# Side chains at the interface of a minibinder and an AraC/XylS-type domain

The target is an HTH araC/xylS-type domain-containing protein from Paenibacillus xylanivorans, possibly a single domain of it: MQYYIRDHYPEPNLSLELVSNSAGLSSSYLGKLFKGSTGQSFSEYLNHTRLEMARELLLTTKDTAAKISETVGMYNITYFSTLFKKKYGASPSAYREQASIRGVEDDLFNGNQKSEGIGDNAD

The starting design is a minibinder of 79 residues: MSSERTKRFLRKIRRLREKIKQAKTPKDKIKYVAEIFMAILPYEMRPPDNHPKVQRIRKRYIREIFKKILKFLEEEAEE

The site is mostly helical. On the target, it runs from S15, L18 and V19 across a hydrophobic stretch around F34, F42, Y45 and L46 to M53 and L57, with the charged R50, E52 and E56 nearby.

All structures and changes in binding here are computed, not measured. Mutations are always in the binder, and target residues are marked as such.

## The N-terminus and the central contacts

What do S2→Y and Y61→A do together? S2 grazes target D7, while Y61 lies against target Y45, T49 and E52 and hydrogen-bonds to the glutamate.

Predicted affinity rises, and both mutations are kept. Y2 reaches target L18, and A61 retains a backbone hydrogen bond to target Y45 while losing target E52. The added hydrophobic contact may be responsible, though neither mutation is tested alone.

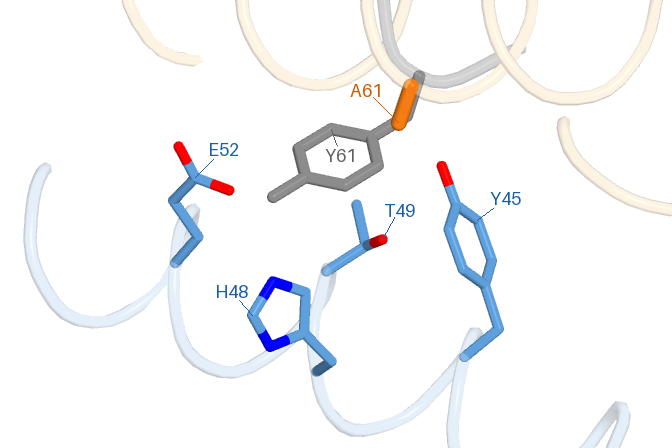
Y61→A beside target Y45, H48, T49 and E52, with the old side chain gray, the new one orange and target residues blue. Dashes in these pictures mark polar contacts in a single prediction; a bond that most other predictions lack is treated as absent in the text.

How does a design with F37→L, I40→A and I65→V fare? F37 touches target L30, F34 and F42; I40 meets target V19 and F42; I65 meets target F34, T38 and Y45.

Computed binding holds about level, and the mutations are not kept. L37 trades target F42 for L33, A40 loses target V19, and V65 keeps its partners. New contacts elsewhere may offset the smaller side chains.

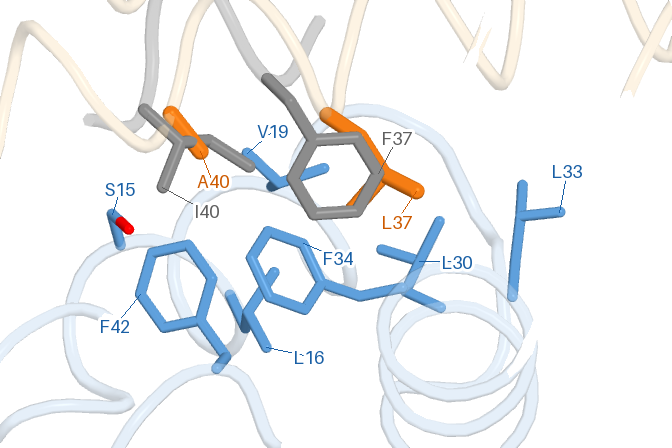
F37→L and I40→A near target V19, L30, L33, F34 and F42.

What about I40→A with M45→L and F72→R? I40 touches target V19 and F42, M45 touches target L46, T49 and M53, and F72 covers target L33, G36 and S37.

This design comes out ahead in the prediction and becomes the best design so far. A40 makes only glancing contact, L45 keeps target L46 and T49, and R72 keeps target S37. All three touch less than before, so their contacts do not explain the gain.

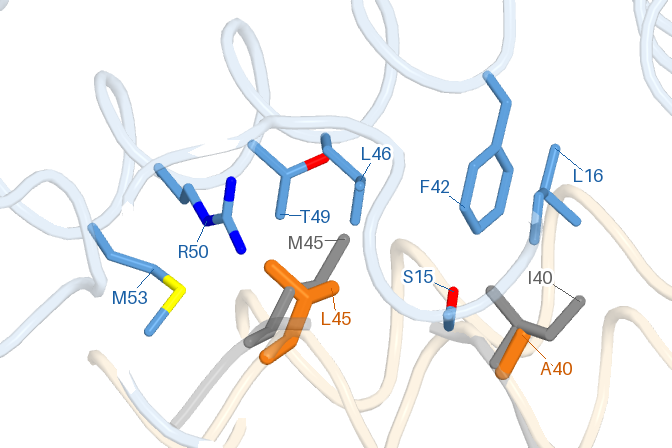
M45→L and I40→A near target F42, L46, T49 and M53.

## Helix 2 and its surroundings

What follows from Y43→H, K53→T and I69→V? Y43 hydrogen-bonds to target D7 and rests on target S15 and L18. K53 touches target E56, and I69 grazes target S37.

Predicted affinity falls, so the set is dropped. H43 has no lasting partner, while T53 and V69 keep their predecessors' contacts. Losing the tyrosine's interactions is one plausible cost, but the other mutations may contribute.

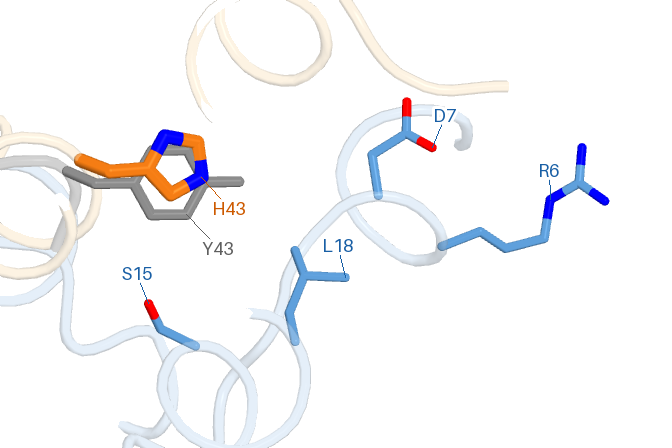
Y43→H near target R6, D7, S15 and L18.

How do Y2→T, L45→I and R46→F affect the complex? Y2 touches target Y3, R6 and L18, and L45 touches target L46 and T49. R46 hydrogen-bonds to target Y75 and the backbone of target D7.

Computed binding goes down sharply, and the binder cannot be placed reliably. A phenylalanine side chain cannot replace arginine's hydrogen bonds, but the cause remains open.

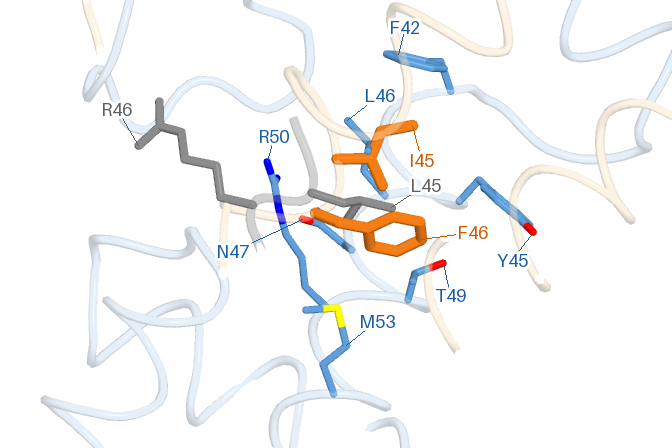
L45→I and R46→F, overlaid on the earlier design's pose, near target L46, T49 and R50.

What happens with F9→K and R72→H? F9 lies on target S15, L18 and V19, and R72 on target S37.

The pair is expected to hurt greatly. K9 has no stable contact, whereas H72 touches target L33, G36 and S37. The likelier cause is replacing an aromatic ring with a charge beside a hydrophobic patch.

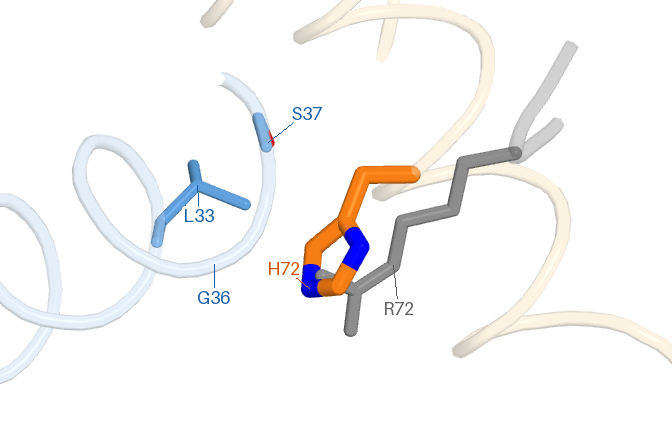
R72→H beside target L33, G36 and S37.

Where do Y2→K, E44→R and R60→I lead? Y2 touches target Y3, R6 and L18. E44 hydrogen-bonds to target S15 and the backbone of target L14 and S15, and forms a salt bridge with target R50. R60 pairs with target E52.

The design comes out far behind in the prediction. K2 and I60 disengage, and R44 puts a positive charge near target R50. Repulsion and the lost hydrogen bonds probably contribute.

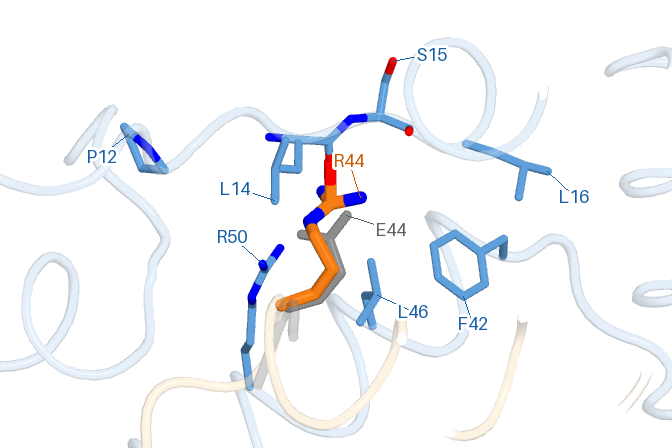
E44→R near target L14, S15, L46 and R50.

What does L41→M do alone? L41 sits against target F42, Y45 and L46.

Predicted affinity is essentially unchanged, and leucine stays. M41 touches target F42 and Y45, suggesting that either hydrophobic chain serves in this setting.

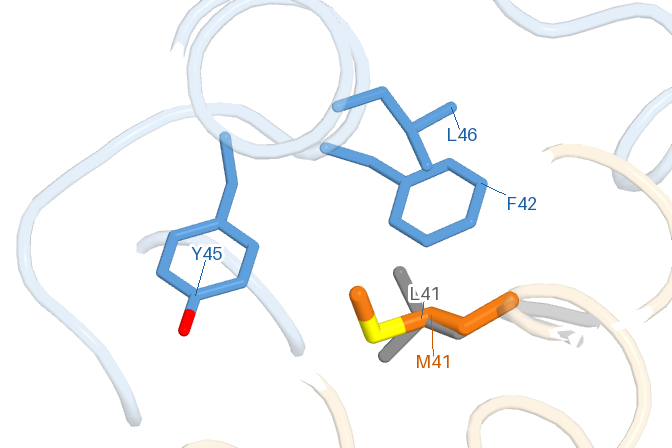
L41→M beside target F42, Y45 and L46.

## Along helices 3 and 1

And I69→V alone? I69 only brushes target S37.

Computed binding goes down, although V69 touches target L33 and S37. Farther away, hydrogen bonds to target D7 and the backbone of target L14 disappear. The local contacts do not explain the result; the binder may have shifted.

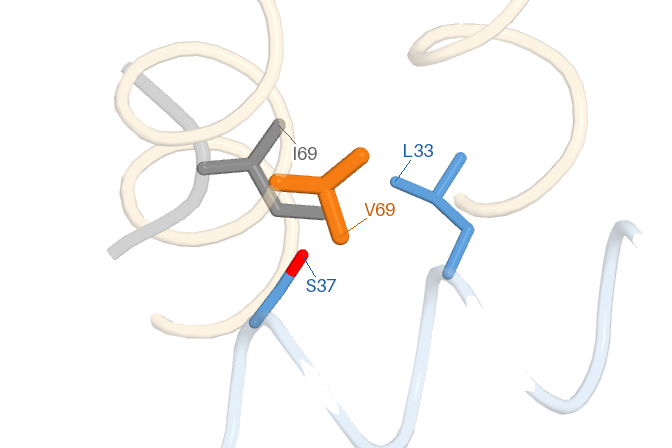
I69→V beside target L33 and S37.

What is the effect of F9→R, V54→R and I65→Y? F9 covers target S15, L18 and V19; V54 meets target M53, E56 and L57; I65 meets target F34, T38 and Y45.

Predicted affinity falls steeply, with no trustworthy arrangement of the complex. Charges at two largely hydrophobic patches and a bulky ring at a third could each disrupt the fit.

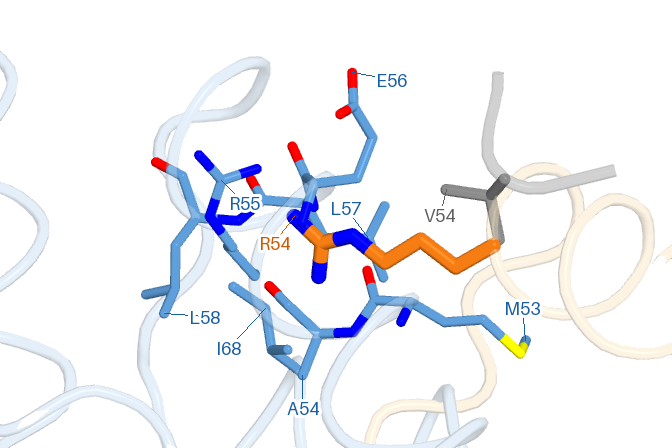
V54→R, overlaid on the earlier design's pose, near target M53, E56 and L57.

How does R72→K compare? R72 rests against target S37.

The prediction is about even, and arginine stays. K72 touches the same serine, as might be expected of another long, positive side chain.

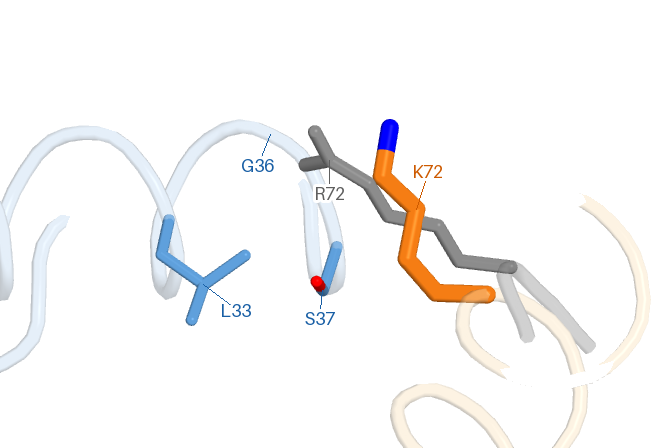
R72→K beside target L33, G36 and S37.

What comes of K53→T, V54→L and I65→V? K53 touches target E56, V54 touches target M53, E56 and L57, and I65 touches target F34, T38 and Y45.

The combination is expected to help and becomes the best design so far. T53 and L54 keep the same partners, V65 loses target T38, and binder P47 gains target M53. Leucine may fill its patch more fully than valine, but its share cannot be separated.

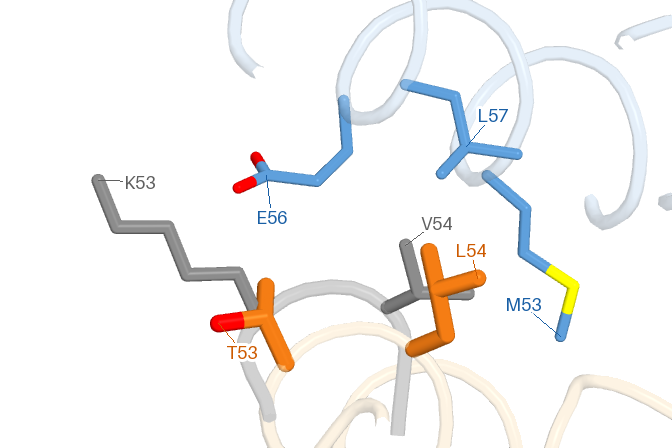
V54→L and K53→T beside target M53, E56 and L57.

How do I13→H, R58→W and L73→Y fare? I13 lies on target V19, S22 and A23, R58 grazes target M53, and L73 touches target L33.

Computed binding drops a long way, and the binder's position becomes uncertain. The new rings may fit poorly, but there are no dependable contacts to check.

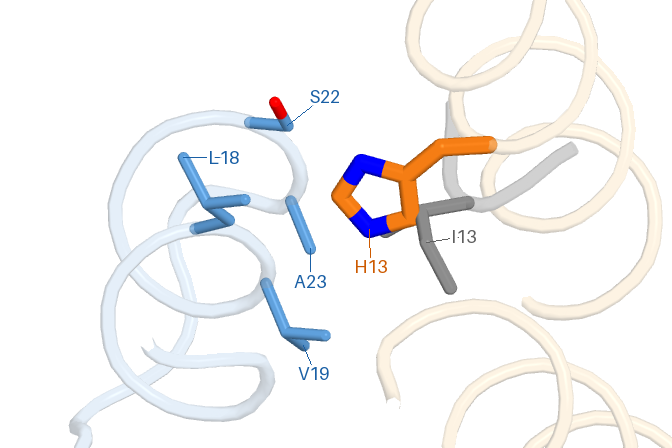
I13→H, overlaid on the earlier design's pose, near target V19, S22 and A23.

What about T6→I, L54→I and V65→L? T6 brushes target L18, L54 meets target M53, E56 and L57, and V65 meets target F34 and Y45.

This design comes out behind in the prediction. I6 has no lasting contact, I54 loses target E56, and L65 keeps its partners while adding a backbone hydrogen bond to target Y45. Isoleucine branches closer to the backbone than leucine, which may suit position 54 less well.

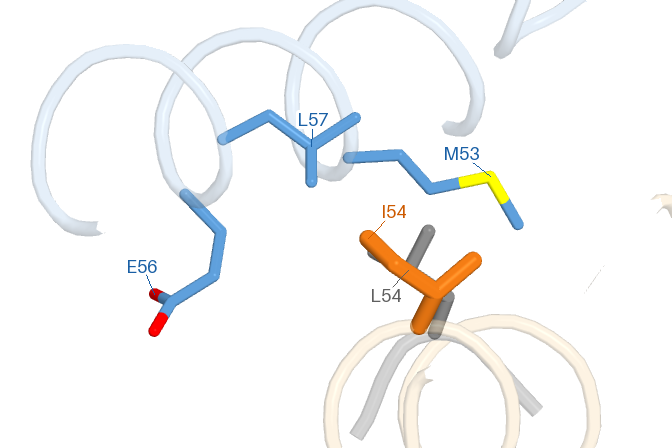
L54→I beside target M53, E56 and L57.

## Across the three helices

What happens with F9→Y, E44→K and L45→Q? F9 touches target S15 and V19, E44 bonds with target S15 and R50, and L45 touches target L46 and T49.

These mutations are expected to hurt badly, and no reliable complex emerges. As with arginine, a positive charge at position 44 may repel target R50, though added polarity at 9 and 45 could also matter.

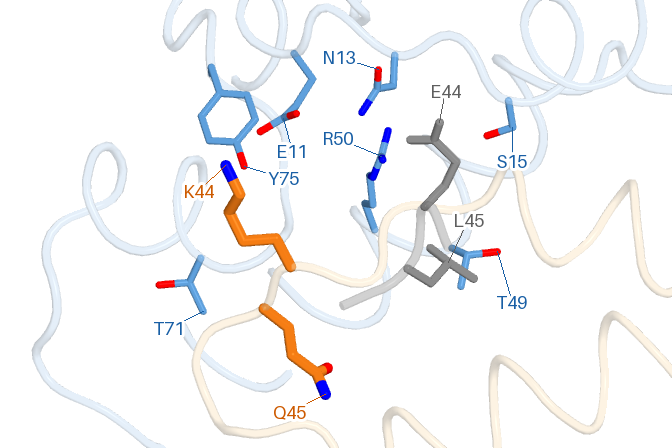
E44→K and L45→Q, overlaid on the earlier design's pose, near target S15, T49 and R50.

What do Y43→A, R58→A and I69→L change? Y43 touches target S15, R58 grazes target M53, and I69 now meets target L33, F34 and S37.

Predicted affinity falls. Neither alanine holds a contact, and L69 keeps only target L33. Together with the valine result, this suggests that isoleucine's shape matters at 69, although losing Y43 may also cost something.

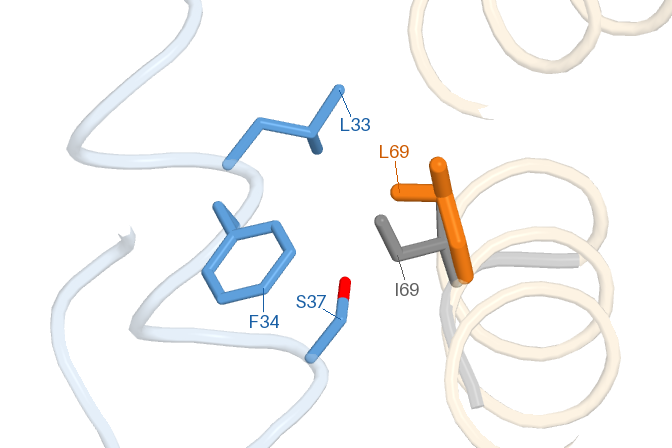
I69→L beside target L33, F34 and S37.

Where do I13→L, R14→Q and R60→A leave the design? I13 touches target V19, S22 and A23, R14 brushes target S22, and R60 forms a salt bridge with target E52.

Computed binding stays about the same, and the set is not adopted. L13 keeps target V19 and S22, Q14 still brushes the serine, and A60 loses the salt bridge. That charge pair therefore seems dispensable.

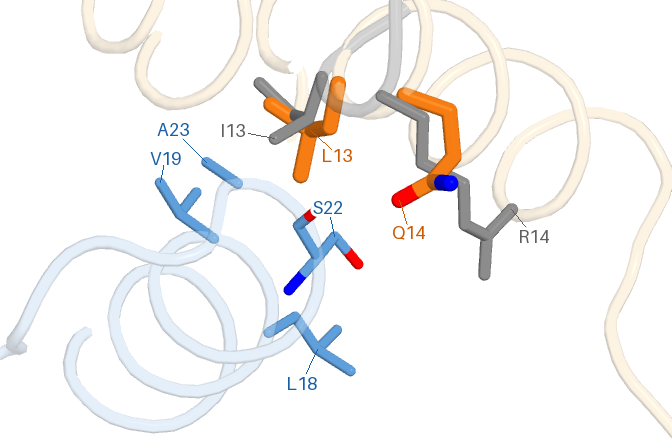
I13→L and R14→Q near target L18, V19, S22 and A23.

What results from E44→L, L54→Q and I69→M? E44 bonds with target S15 and R50 and touches target F42 and L46. L54 meets target M53, E56 and L57, and I69 meets target L33, F34 and S37.

Computed binding goes down. L44 keeps the packing but loses the salt bridge and the hydrogen bonds to target S15. Q54 adds hydrogen bonds to target E56 and the backbone of target M53, while M69 loses target L33. The new bonds apparently do not cover the losses.

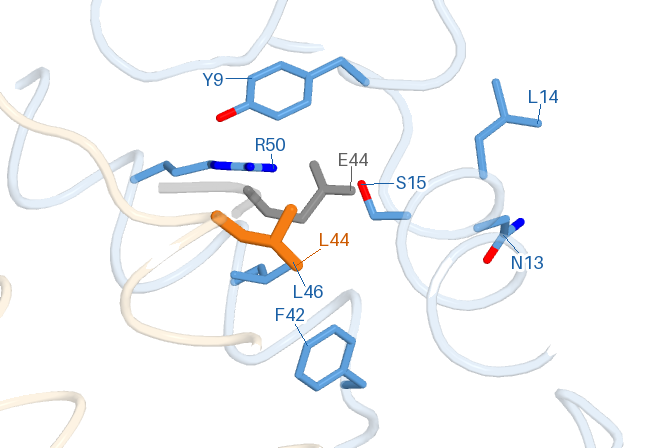
E44→L near target S15, F42, L46 and R50.

What does L41→M do now that T53, L54 and V65 are in place? L41 touches target F42 and Y45.

Predicted affinity rises, and the mutation is kept. M41 has the same partners, but binder E44 gains a hydrogen bond to the backbone of target L14, binder Y43 reaches target L18, and binder L45 reaches target R50. Flexible methionine may let its neighbors settle. Since the same mutation is neutral earlier, its value appears to depend on the surrounding residues.

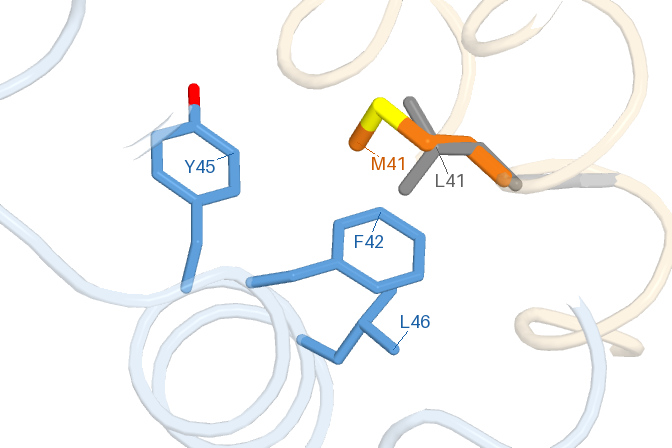
L41→M beside target F42, Y45 and L46.

## What this target wants

The best design overall carries S2→Y, I40→A, L41→M, M45→L, K53→T, V54→L, Y61→A, I65→V and F72→R, and comes out far ahead of the start in the prediction: MYSERTKRFLRKIRRLREKIKQAKTPKDKIKYVAEIFMAAMPYELRPPDNHPTLQRIRKRAIREVFKKILKRLEEEAEE

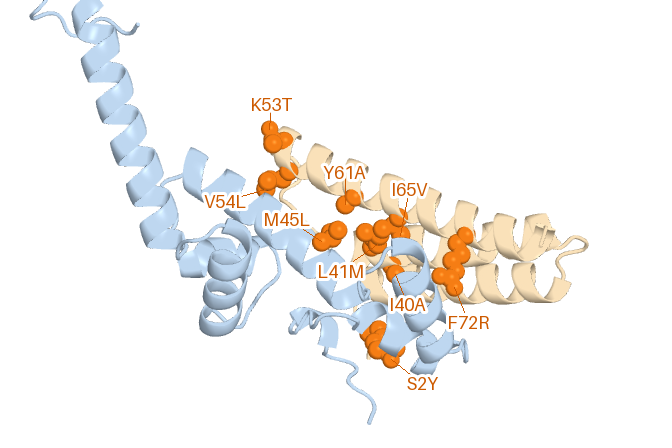
The whole final complex, with the target pale blue, the binder pale orange and side chains that differ from the start as orange spheres.

The predictions favor a broad hydrophobic face around a polar anchor. That anchor is binder E44, which pairs with target R50 and hydrogen-bonds at target L14 and S15. Around it, binder F9 covers target L18 and V19, binder F37 and M41 meet the aromatic cluster of target F34, F42 and Y45, and binder L45 and L54 lie on target L46 and M53, respectively. Single mutations support isoleucine at 69 and, in the final setting, methionine at 41; the other preferences are inferred from combined mutations.

Small side chains are accommodated at binder positions 40, 60, 61 and 65, and either arginine or lysine serves at 72. The predictions argue against replacing E44, especially with a positive residue, and against polar or charged side chains at 9 and 54. Designs that give up Y2 or Y43 also fall behind. Even swaps among valine, isoleucine and leucine deserve care at 45, 54 and 69, where shape appears to matter as well as hydrophobicity.